# Antibody variants against a Deinococcus Nudix hydrolase domain-containing protein

The target was a Nudix hydrolase domain-containing protein from Deinococcus: MGDSIFCVRAVILCLRDGHLLVNAEQGVNFLYLPGGAIKSGEATPESAAREWTEETGLPAGPLRLAGVVENFFPHSGRQWHEIGFYYRMAAPPELPPTPFTVNDNPNVTCLWLPLAEVRKRRVVPLPVRDLLEGPGGSVRHIVNRA

The starting antibody Fv had a heavy chain (HC) and a light chain (LC), each numbered sequentially: VH: QVQLQESGPGLVKPSETLSLTCTVSGFSVSGSAWHWVRQAPGKGLEWLGVILDDILIAYNTPFTSRLTISVDTSKNQFSLKLSSVTAADTAVYYCARLQLGDGLHWGQGTLVTVSS VL: EIVLTQSPDFQSVTPKEKVTITCRASQSVGKHLHWYQQKPDQSPKLLIKHASTLQSGIPSRFSGSGSGTDFTLTINSLEAEDAATYYCQQSESLPYTFGQGTKLEIK

This is the structural model for those sequences.
């Protein structure tokens, strides 16, 4: 096994009335969440807020860390070790509660997935489904080996 | 620019199934939300339903027992089937997609007449 | 289901006058309210999105305002080409619903 590719990501779990904001993308067979790789010198809540604004055009609201996921998975002949920081955020009122597209990106449709559906759908990374259960308040740490 | 074109029979007999196809050009049908809306002659607009892949399928309440909306990715089309039609189902049928934000971009529409 | 009620149903208007059309929602839709123009034998065309944002390519004589339950479409200095039926539509909840329409005619 060669060297693992290591990355750190910051991700937003945007919630409204028992629904999670997810992205559907042209030609992609899974759902994903707003977020992306951190930049050097950037704390993860800063990265989450920056990625949110880049993707939606809106400032991020208050962020609360829900969990950290260490995700070990193969991709493109390489082993990946991804550490993701997942922040809960209440939906800004500017976002429609029905399906919508963002700004200049017609390739991505945003929709509100009932939390009960998250386990039934391919929402990646899959351990996210375990961050959404229960009353909250404590930070989860999940290790996922694929 | 995304282009939407409805097609299907212009005449359907009562009790049969109305079947329409929307052909999408310039954009992939997968990963986007697709809508059907109709307008009876001289009347207002009535939303029928939406589909996004196999993730979201929702129908307006009066149509839940008769309406099926589906996607065919190989042909880059989405479709509407409305069973057990009556004269009340005579309308111009529009396919539509979200236009930057949550407004709708409409196809040209196709008149379907339900008559003996 | 959210009911949208437009006023007036019909208006005959002299060119260059200001036209105001209202849309009232049965419950709050925030700013998730859109306006469409439909000319005879044509499909609807988006004019205003999110209550007040003018859609690209639409003349600046069109404007929208409001939030919650009360919304207004304004046409400043009506032109002959503006003769059409105008609809409001909410995207706050499924099913989407439309106002009954306002038909504008030129005197």
């Amino acid at each position: 096994m060669g060297d693992s590719i290591f990355c750190v990501r910051a991700v937003i779990l945007c919630l409204r009335d028992g629904h999670l904001l997810v992205n559907a993308e042209q030609g992609v067979n899974f759902l994903y969440l707003p977020g992306g790789a951190i930049k050097s010198g950037e704390a993860t809540p800063e990265s989450a807020a920056r990625e949110w604004t880049e993707e939606t055009g809106l400032p991020a609201g208050p962020l609360r860390l829900a969990g950290v996921v260490e995700n070990f998975f193969p991709h493109s002949g390489r082993q990946w070790h991804e550490i993701g920081f997942y922040y809960r955020m209440a939906a800004p009122p500017e976002l429609p509660p029905t399906p919508f597209t963002v700004n200049d990106n017609p390739n991505v449709t945003c929709l509100w997935l009932p939390l009960a559906e998250v386990r039934k759908r391919r929402v990646v990374p899959l351990p996210v489904r375990d961050l959404l259960e229960g009353p909250g308040g404590s930070v989860r740490h999940i290790v996922n080996r694929a | 620019q995304v282009q939407l074109q409805e097609s299907g029979p212009g005449l359907v007999k009562p009790s049969e199934t109305l079947s329409l196809t929307c052909t999408v050009s310039g954009f992939s049908v997968s990963g986007s939300a697709w809508h059907w809306v109709r307008q009876a002659p001289g009347k207002g607009l009535e939303w029928l339903g939406v589909i996004l892949d196999d993730i979201l399928i929702a129908y307006n309440t009066p149509f839940t027992s008769r309406l099926t909306i589906s996607v065919d990715t190989s042909k880059n089309q989405f479709s509407l089937k409305l069973s057990s039609v009556t004269a009340a189902d005579t309308a111009v049928y529009y396919c539509a997609r979200l236009q930057l934000g949550d407004g709708l971009h409409w196809g040209q529409g196709t008149l379907v007449t339900v008559s003996s | 289901e959210i009911v949208l009620t437009q006023s007036p149903d019909f208006q005959s208007v002299t060119p260059k006058e200001k036209v105001t059309i209202t849309c009232r929602a049965s419950q709050s839709v925030g700013k998730h309210l859109h306006w469409y123009q439909q000319k005879p034998d044509q499909s609807p065309k988006l004019l205003i999105k999110h209550a007040s944002t003018l859609q690209s390519g639409i003349p600046s004589r069109f404007s929208g305002s409001g939030s919650g339950t009360d919304f207004t479409l304004t046409i400043n200095s009506l032109e002959a080409e503006d003769a059409a039926t105008y609809y409001c539509q909410q995207s706050e909840s499924l099913p989407y619903t439309f106002g009954q329409g306002t038909k504008l005619e030129i005197k």

All structures and binding effects here were predicted by computer, not measured.

1. The first variant combined HC Ser32→Thr and HC Leu98→Thr. The serine had grazed target Pro106 and Thr109, while the leucine, in CDR-H3, lay against target Pro99 and Phe100. This form was predicted to perform far better than the start, and both replacements were kept. HC Thr32 made the same faint contacts, and HC Thr98 retained only target Phe100. HC Ala33 now met target Pro99, and LC Tyr96 hydrogen-bonded to target Thr98. A smaller residue at HC 98 may have let this target loop settle closer, though neither replacement was tested alone.

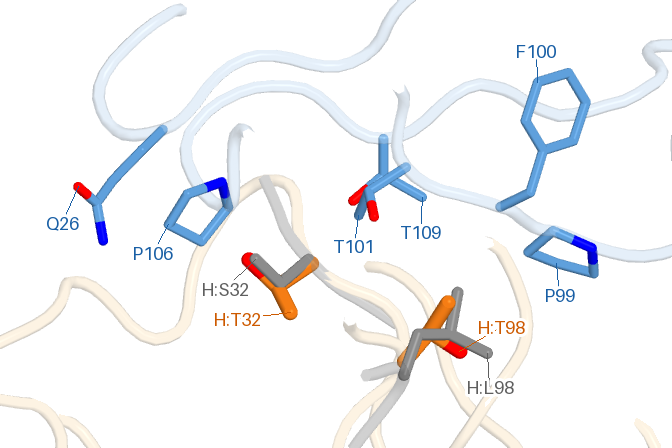
HC Ser32→Thr and Leu98→Thr near target Pro99, Phe100, Pro106 and Thr109, with old side chains gray, new ones orange and target residues blue. Dashes in these pictures mark polar contacts in a single prediction; the discussion ignores those that don't recur across predictions.

2. LC Leu94→Lys changed a CDR-L3 residue resting on target Thr98. Predicted binding dropped steeply, so the leucine stayed. No reliable bound structure emerged, but a charged side chain may be a poor substitute in this nonpolar contact.

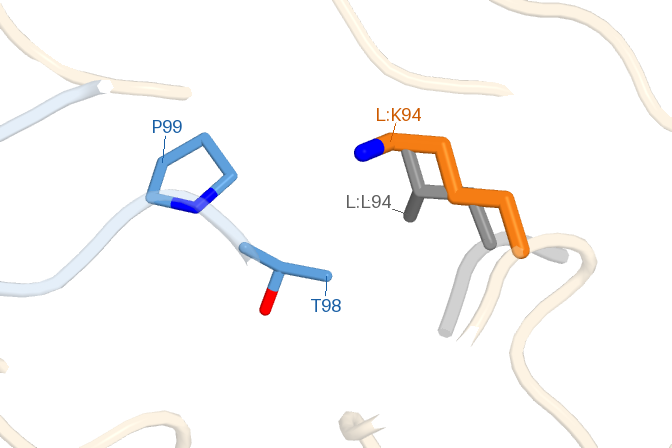
LC Leu94→Lys, overlaid on the earlier pose beside target Thr98 and Pro99.

3. HC Gly31→Trp and HC Thr32→Tyr came together in CDR-H1. The glycine backbone had hydrogen-bonded to target Thr109, and the threonine had brushed target Pro106 and Thr109. Per the model, binding moved sharply downward from the best design so far, and the pair was discarded. The variant's placement was uncertain; two large rings may have crowded a close backbone approach.

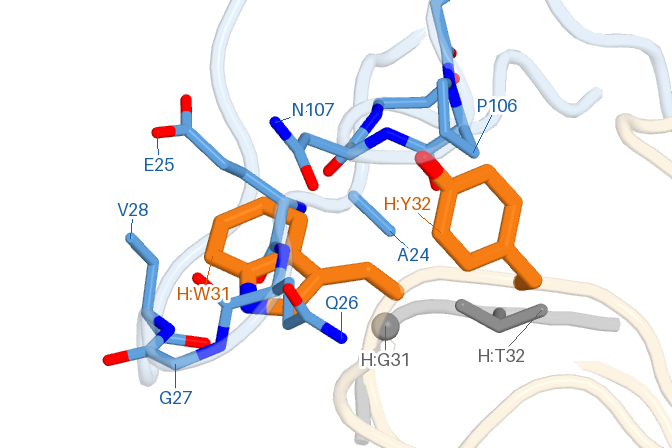
HC Gly31→Trp and Thr32→Tyr, overlaid on the earlier pose near target Gln26, Pro106 and Asn107.

4. HC Ala33→Lys and HC Leu56→Gly altered two residues that both touched target Pro99. The model expected binding to fall a long way, and neither was kept. The new contacts were unresolved. Placing a charge beside the proline ring or stripping away its hydrophobic cover could each have been costly.

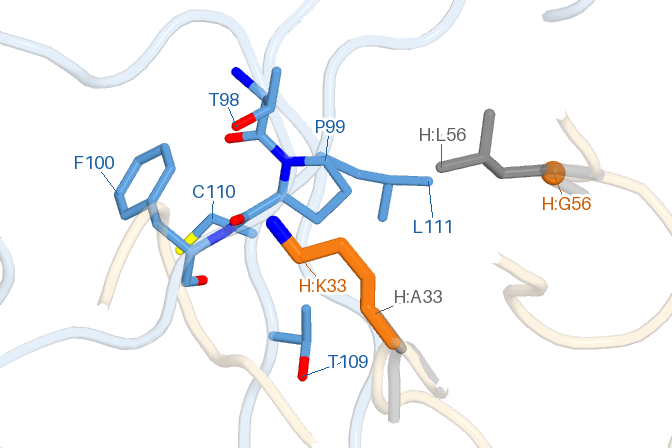
HC Ala33→Lys and Leu56→Gly, overlaid on the earlier pose around target Pro99, Phe100 and Leu111.

5. HC Leu52→Tyr was paired with HC Arg97→Lys. The leucine, in CDR-H2, had sat against target Thr109 and Leu111, while the arginine scarcely reached target Pro106. The modelled complex formed much less readily, and both original residues remained. Tyrosine may have been too bulky here, but no dependable structure showed this, and the lysine could have contributed.

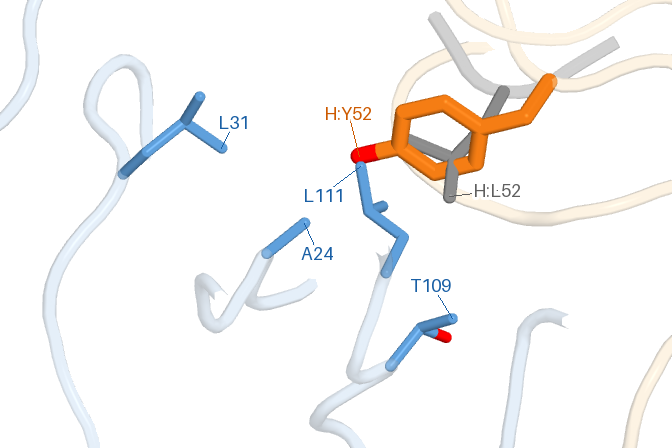
HC Leu52→Tyr beside target Ala24, Leu31, Thr109 and Leu111.

6. HC Gly101→Pro replaced a CDR-H3 residue whose backbone hydrogen-bonded to target Thr101, including its main chain. The proline form was predicted to perform far worse than the best design so far and was set aside. Its pose was uncertain. Proline lacks an amide hydrogen and restricts backbone shape, so it probably disrupted that pairing.

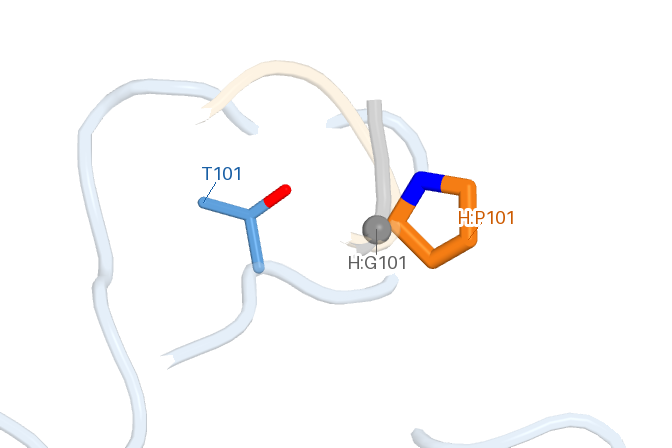
HC Gly101→Pro next to target Thr101.

7. HC Thr98→Phe put an aromatic ring where threonine had met target Phe100. Computed binding dropped heavily, and threonine was retained. Although the model could not place this variant confidently, the result fitted the idea that this position has little room for larger residues such as leucine or phenylalanine.

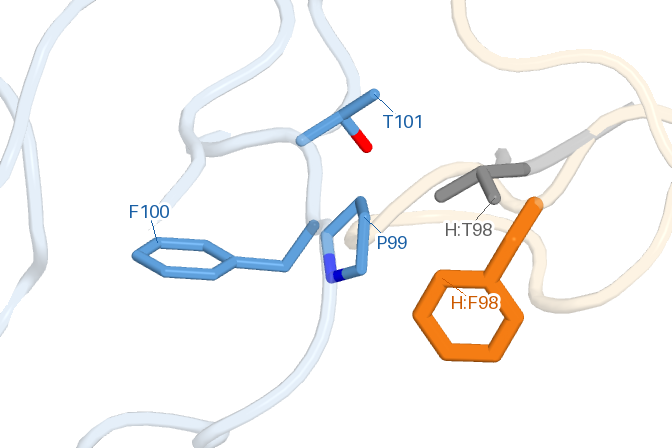
HC Thr98→Phe, overlaid on the earlier pose with target Pro99, Phe100 and Thr101.

8. LC Glu92→Arg reversed the charge of a CDR-L3 residue that only skimmed target Pro97 and Thr98. Per the model, binding moved far downward, so glutamate stayed. No trustworthy pose resulted, and the slight original contacts did not explain so large a loss.

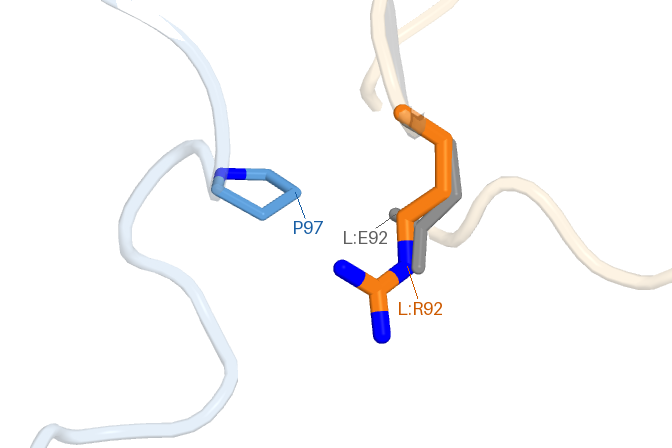
LC Glu92→Arg, overlaid on the earlier pose near target Pro97.

9. HC Ala33→Ile came with HC Asp102→Ser. The alanine had touched target Pro99, and the aspartate had lain against target Pro96 and Phe100. The model expected binding to fall sharply, and the pair was dropped. With the structure unresolved, crowding by the branched isoleucine and lost packing from the aspartate were both plausible causes.

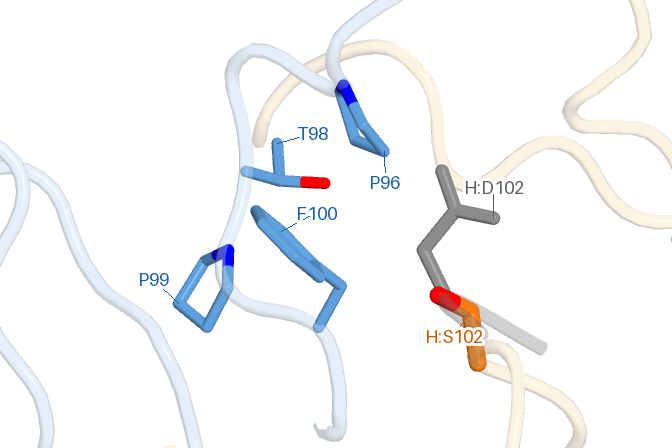
HC Asp102→Ser near target Pro96 and Phe100.

10. HC Phe27→Lys exchanged a CDR-H1 ring nestled against target Gln26, Pro106 and Asn107. The complex was predicted to form far less readily, and phenylalanine stayed. The new contacts could not be assigned, but a flexible, charged chain probably could not reproduce the ring's broad packing surface.

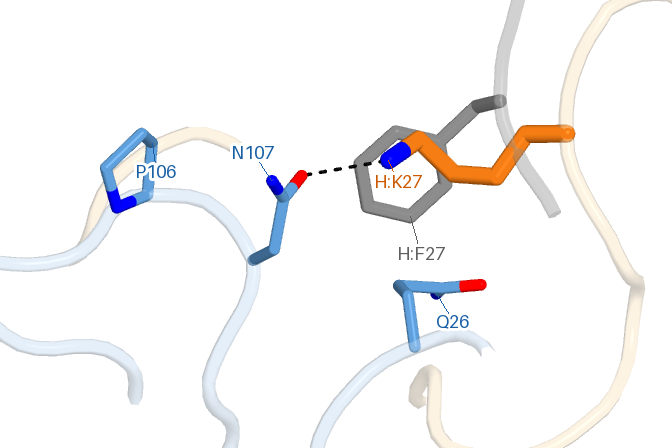
HC Phe27→Lys among target Gln26, Pro106 and Asn107.

11. HC Ile55→Val and HC Leu100→Ser shortened two side chains. The isoleucine had contacted target Leu31, Leu111 and Arg121, while the leucine's backbone hydrogen-bonded to target Thr101. This form was predicted to perform better than the best design so far, and both replacements were carried forward. HC Val55 kept the leucine contacts, HC Ser100 only grazed target Thr101 and Asp104, and HC Ser30 regained a hydrogen bond to the backbone of target Gly27. Less bulk may have eased the overall fit, though the replacements' effects could not be separated.

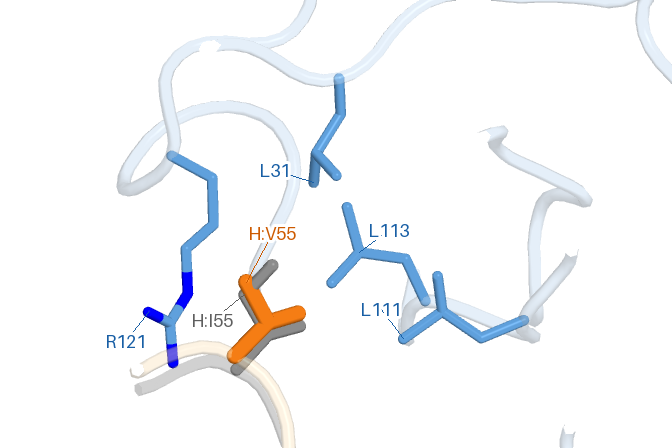
HC Ile55→Val beside target Leu31, Leu111, Leu113 and Arg121.

12. HC Ser30→Asn was combined with HC Ala33→Ile. The serine had bonded to the backbone of target Gly27, and the alanine had rested on target Pro99. Predicted binding dropped greatly, and neither replacement was adopted. No clear pose emerged. Both variants containing HC Ile33 had fared badly, suggesting limited space there, although each carried another change.

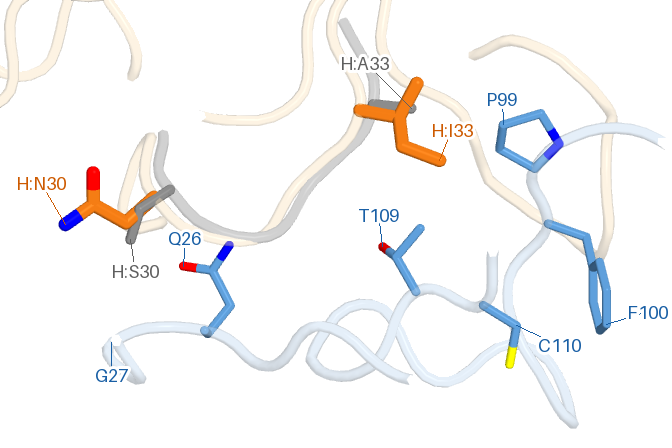
HC Ser30→Asn and Ala33→Ile near target Gly27 and Pro99.

13. HC Ser30→Leu and LC Ser93→Tyr replaced the serine bonded to target Gly27 and another that lightly touched target Thr98. Per the model, binding moved steeply downward, so both serines remained. HC Leu30 lay against target Gly27 with a hydrogen bond between their backbones, and LC Tyr93 met target Pro97. However, HC Gly31 lost its hydrogen bond to target Thr109, so the new packing may have come at the price of displacing CDR-H1.

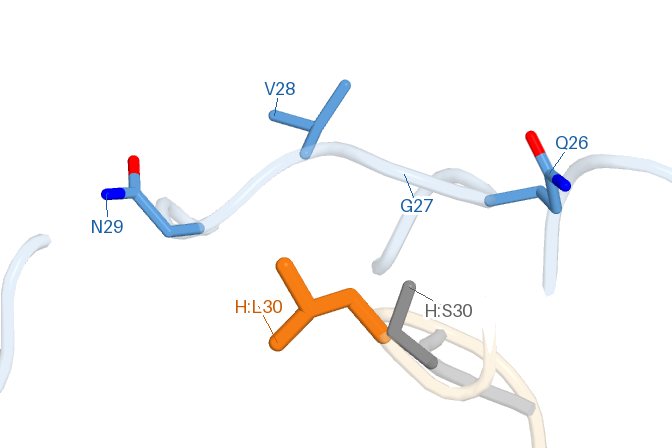
HC Ser30→Leu alongside target Gln26, Gly27, Val28 and Asn29.

14. LC His32→Phe changed a CDR-L1 residue that had hydrogen-bonded to the backbone of target Glu94 and leaned on target Pro96 and Pro97. The model expected binding to rise, and the replacement was kept. Phenylalanine gave up the hydrogen bond but covered target Glu94, Leu95, Pro96 and Pro97, while LC Glu92 lost its packing against that last proline. A nonpolar ring probably suited this proline-rich loop better.

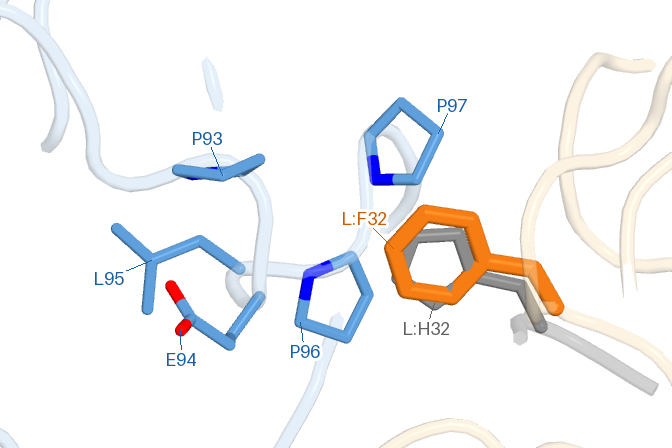
LC His32→Phe against target Glu94, Leu95, Pro96 and Pro97.

Variant 14 was the best overall, with far better predicted binding than the start and a confidently modelled interface. It carried HC Ser32→Thr, HC Ile55→Val, HC Leu98→Thr, HC Leu100→Ser and LC His32→Phe.

Its sequence was: VH: QVQLQESGPGLVKPSETLSLTCTVSGFSVSGTAWHWVRQAPGKGLEWLGVILDDVLIAYNTPFTSRLTISVDTSKNQFSLKLSSVTAADTAVYYCARTQSGDGLHWGQGTLVTVSS VL: EIVLTQSPDFQSVTPKEKVTITCRASQSVGKFLHWYQQKPDQSPKLLIKHASTLQSGIPSRFSGSGSGTDFTLTINSLEAEDAATYYCQQSESLPYTFGQGTKLEIK

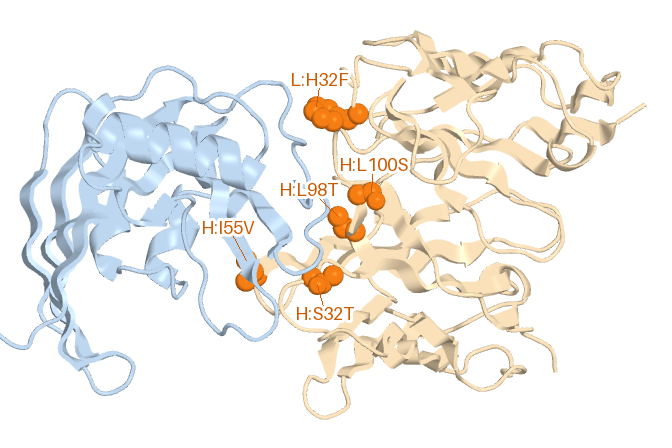
The whole final complex, with the target pale blue, the binder pale orange and side chains that differ from the start as orange spheres.

The predictions favored a close fit along the target loop from Glu94 to Thr101. That meant a nonpolar ring at LC 32, LC Leu94 and LC Tyr96 against target Thr98, and small HC Ala33 with hydrophobic HC Leu56 on target Pro99. Compact HC Thr98 met target Phe100, HC Asp102 met target Pro96, and in the final model the backbones of HC Ser100 and HC Gly101 both bonded to target Thr101.

Elsewhere, the favored design had an aromatic ring at HC 27, small hydrogen-bonding residues at HC 30 and 31, aliphatic side chains at HC 52 and 55 over target Leu111, and a salt bridge from HC Asp54, which was never varied, to target Arg121. The predictions argued against lysine at HC 27 or LC 94, arginine at LC 92, proline at HC 101 and a large ring at HC 98. Much added bulk at HC 30 to 33 or HC 52 also looked unfavorable, though that evidence came only from paired replacements.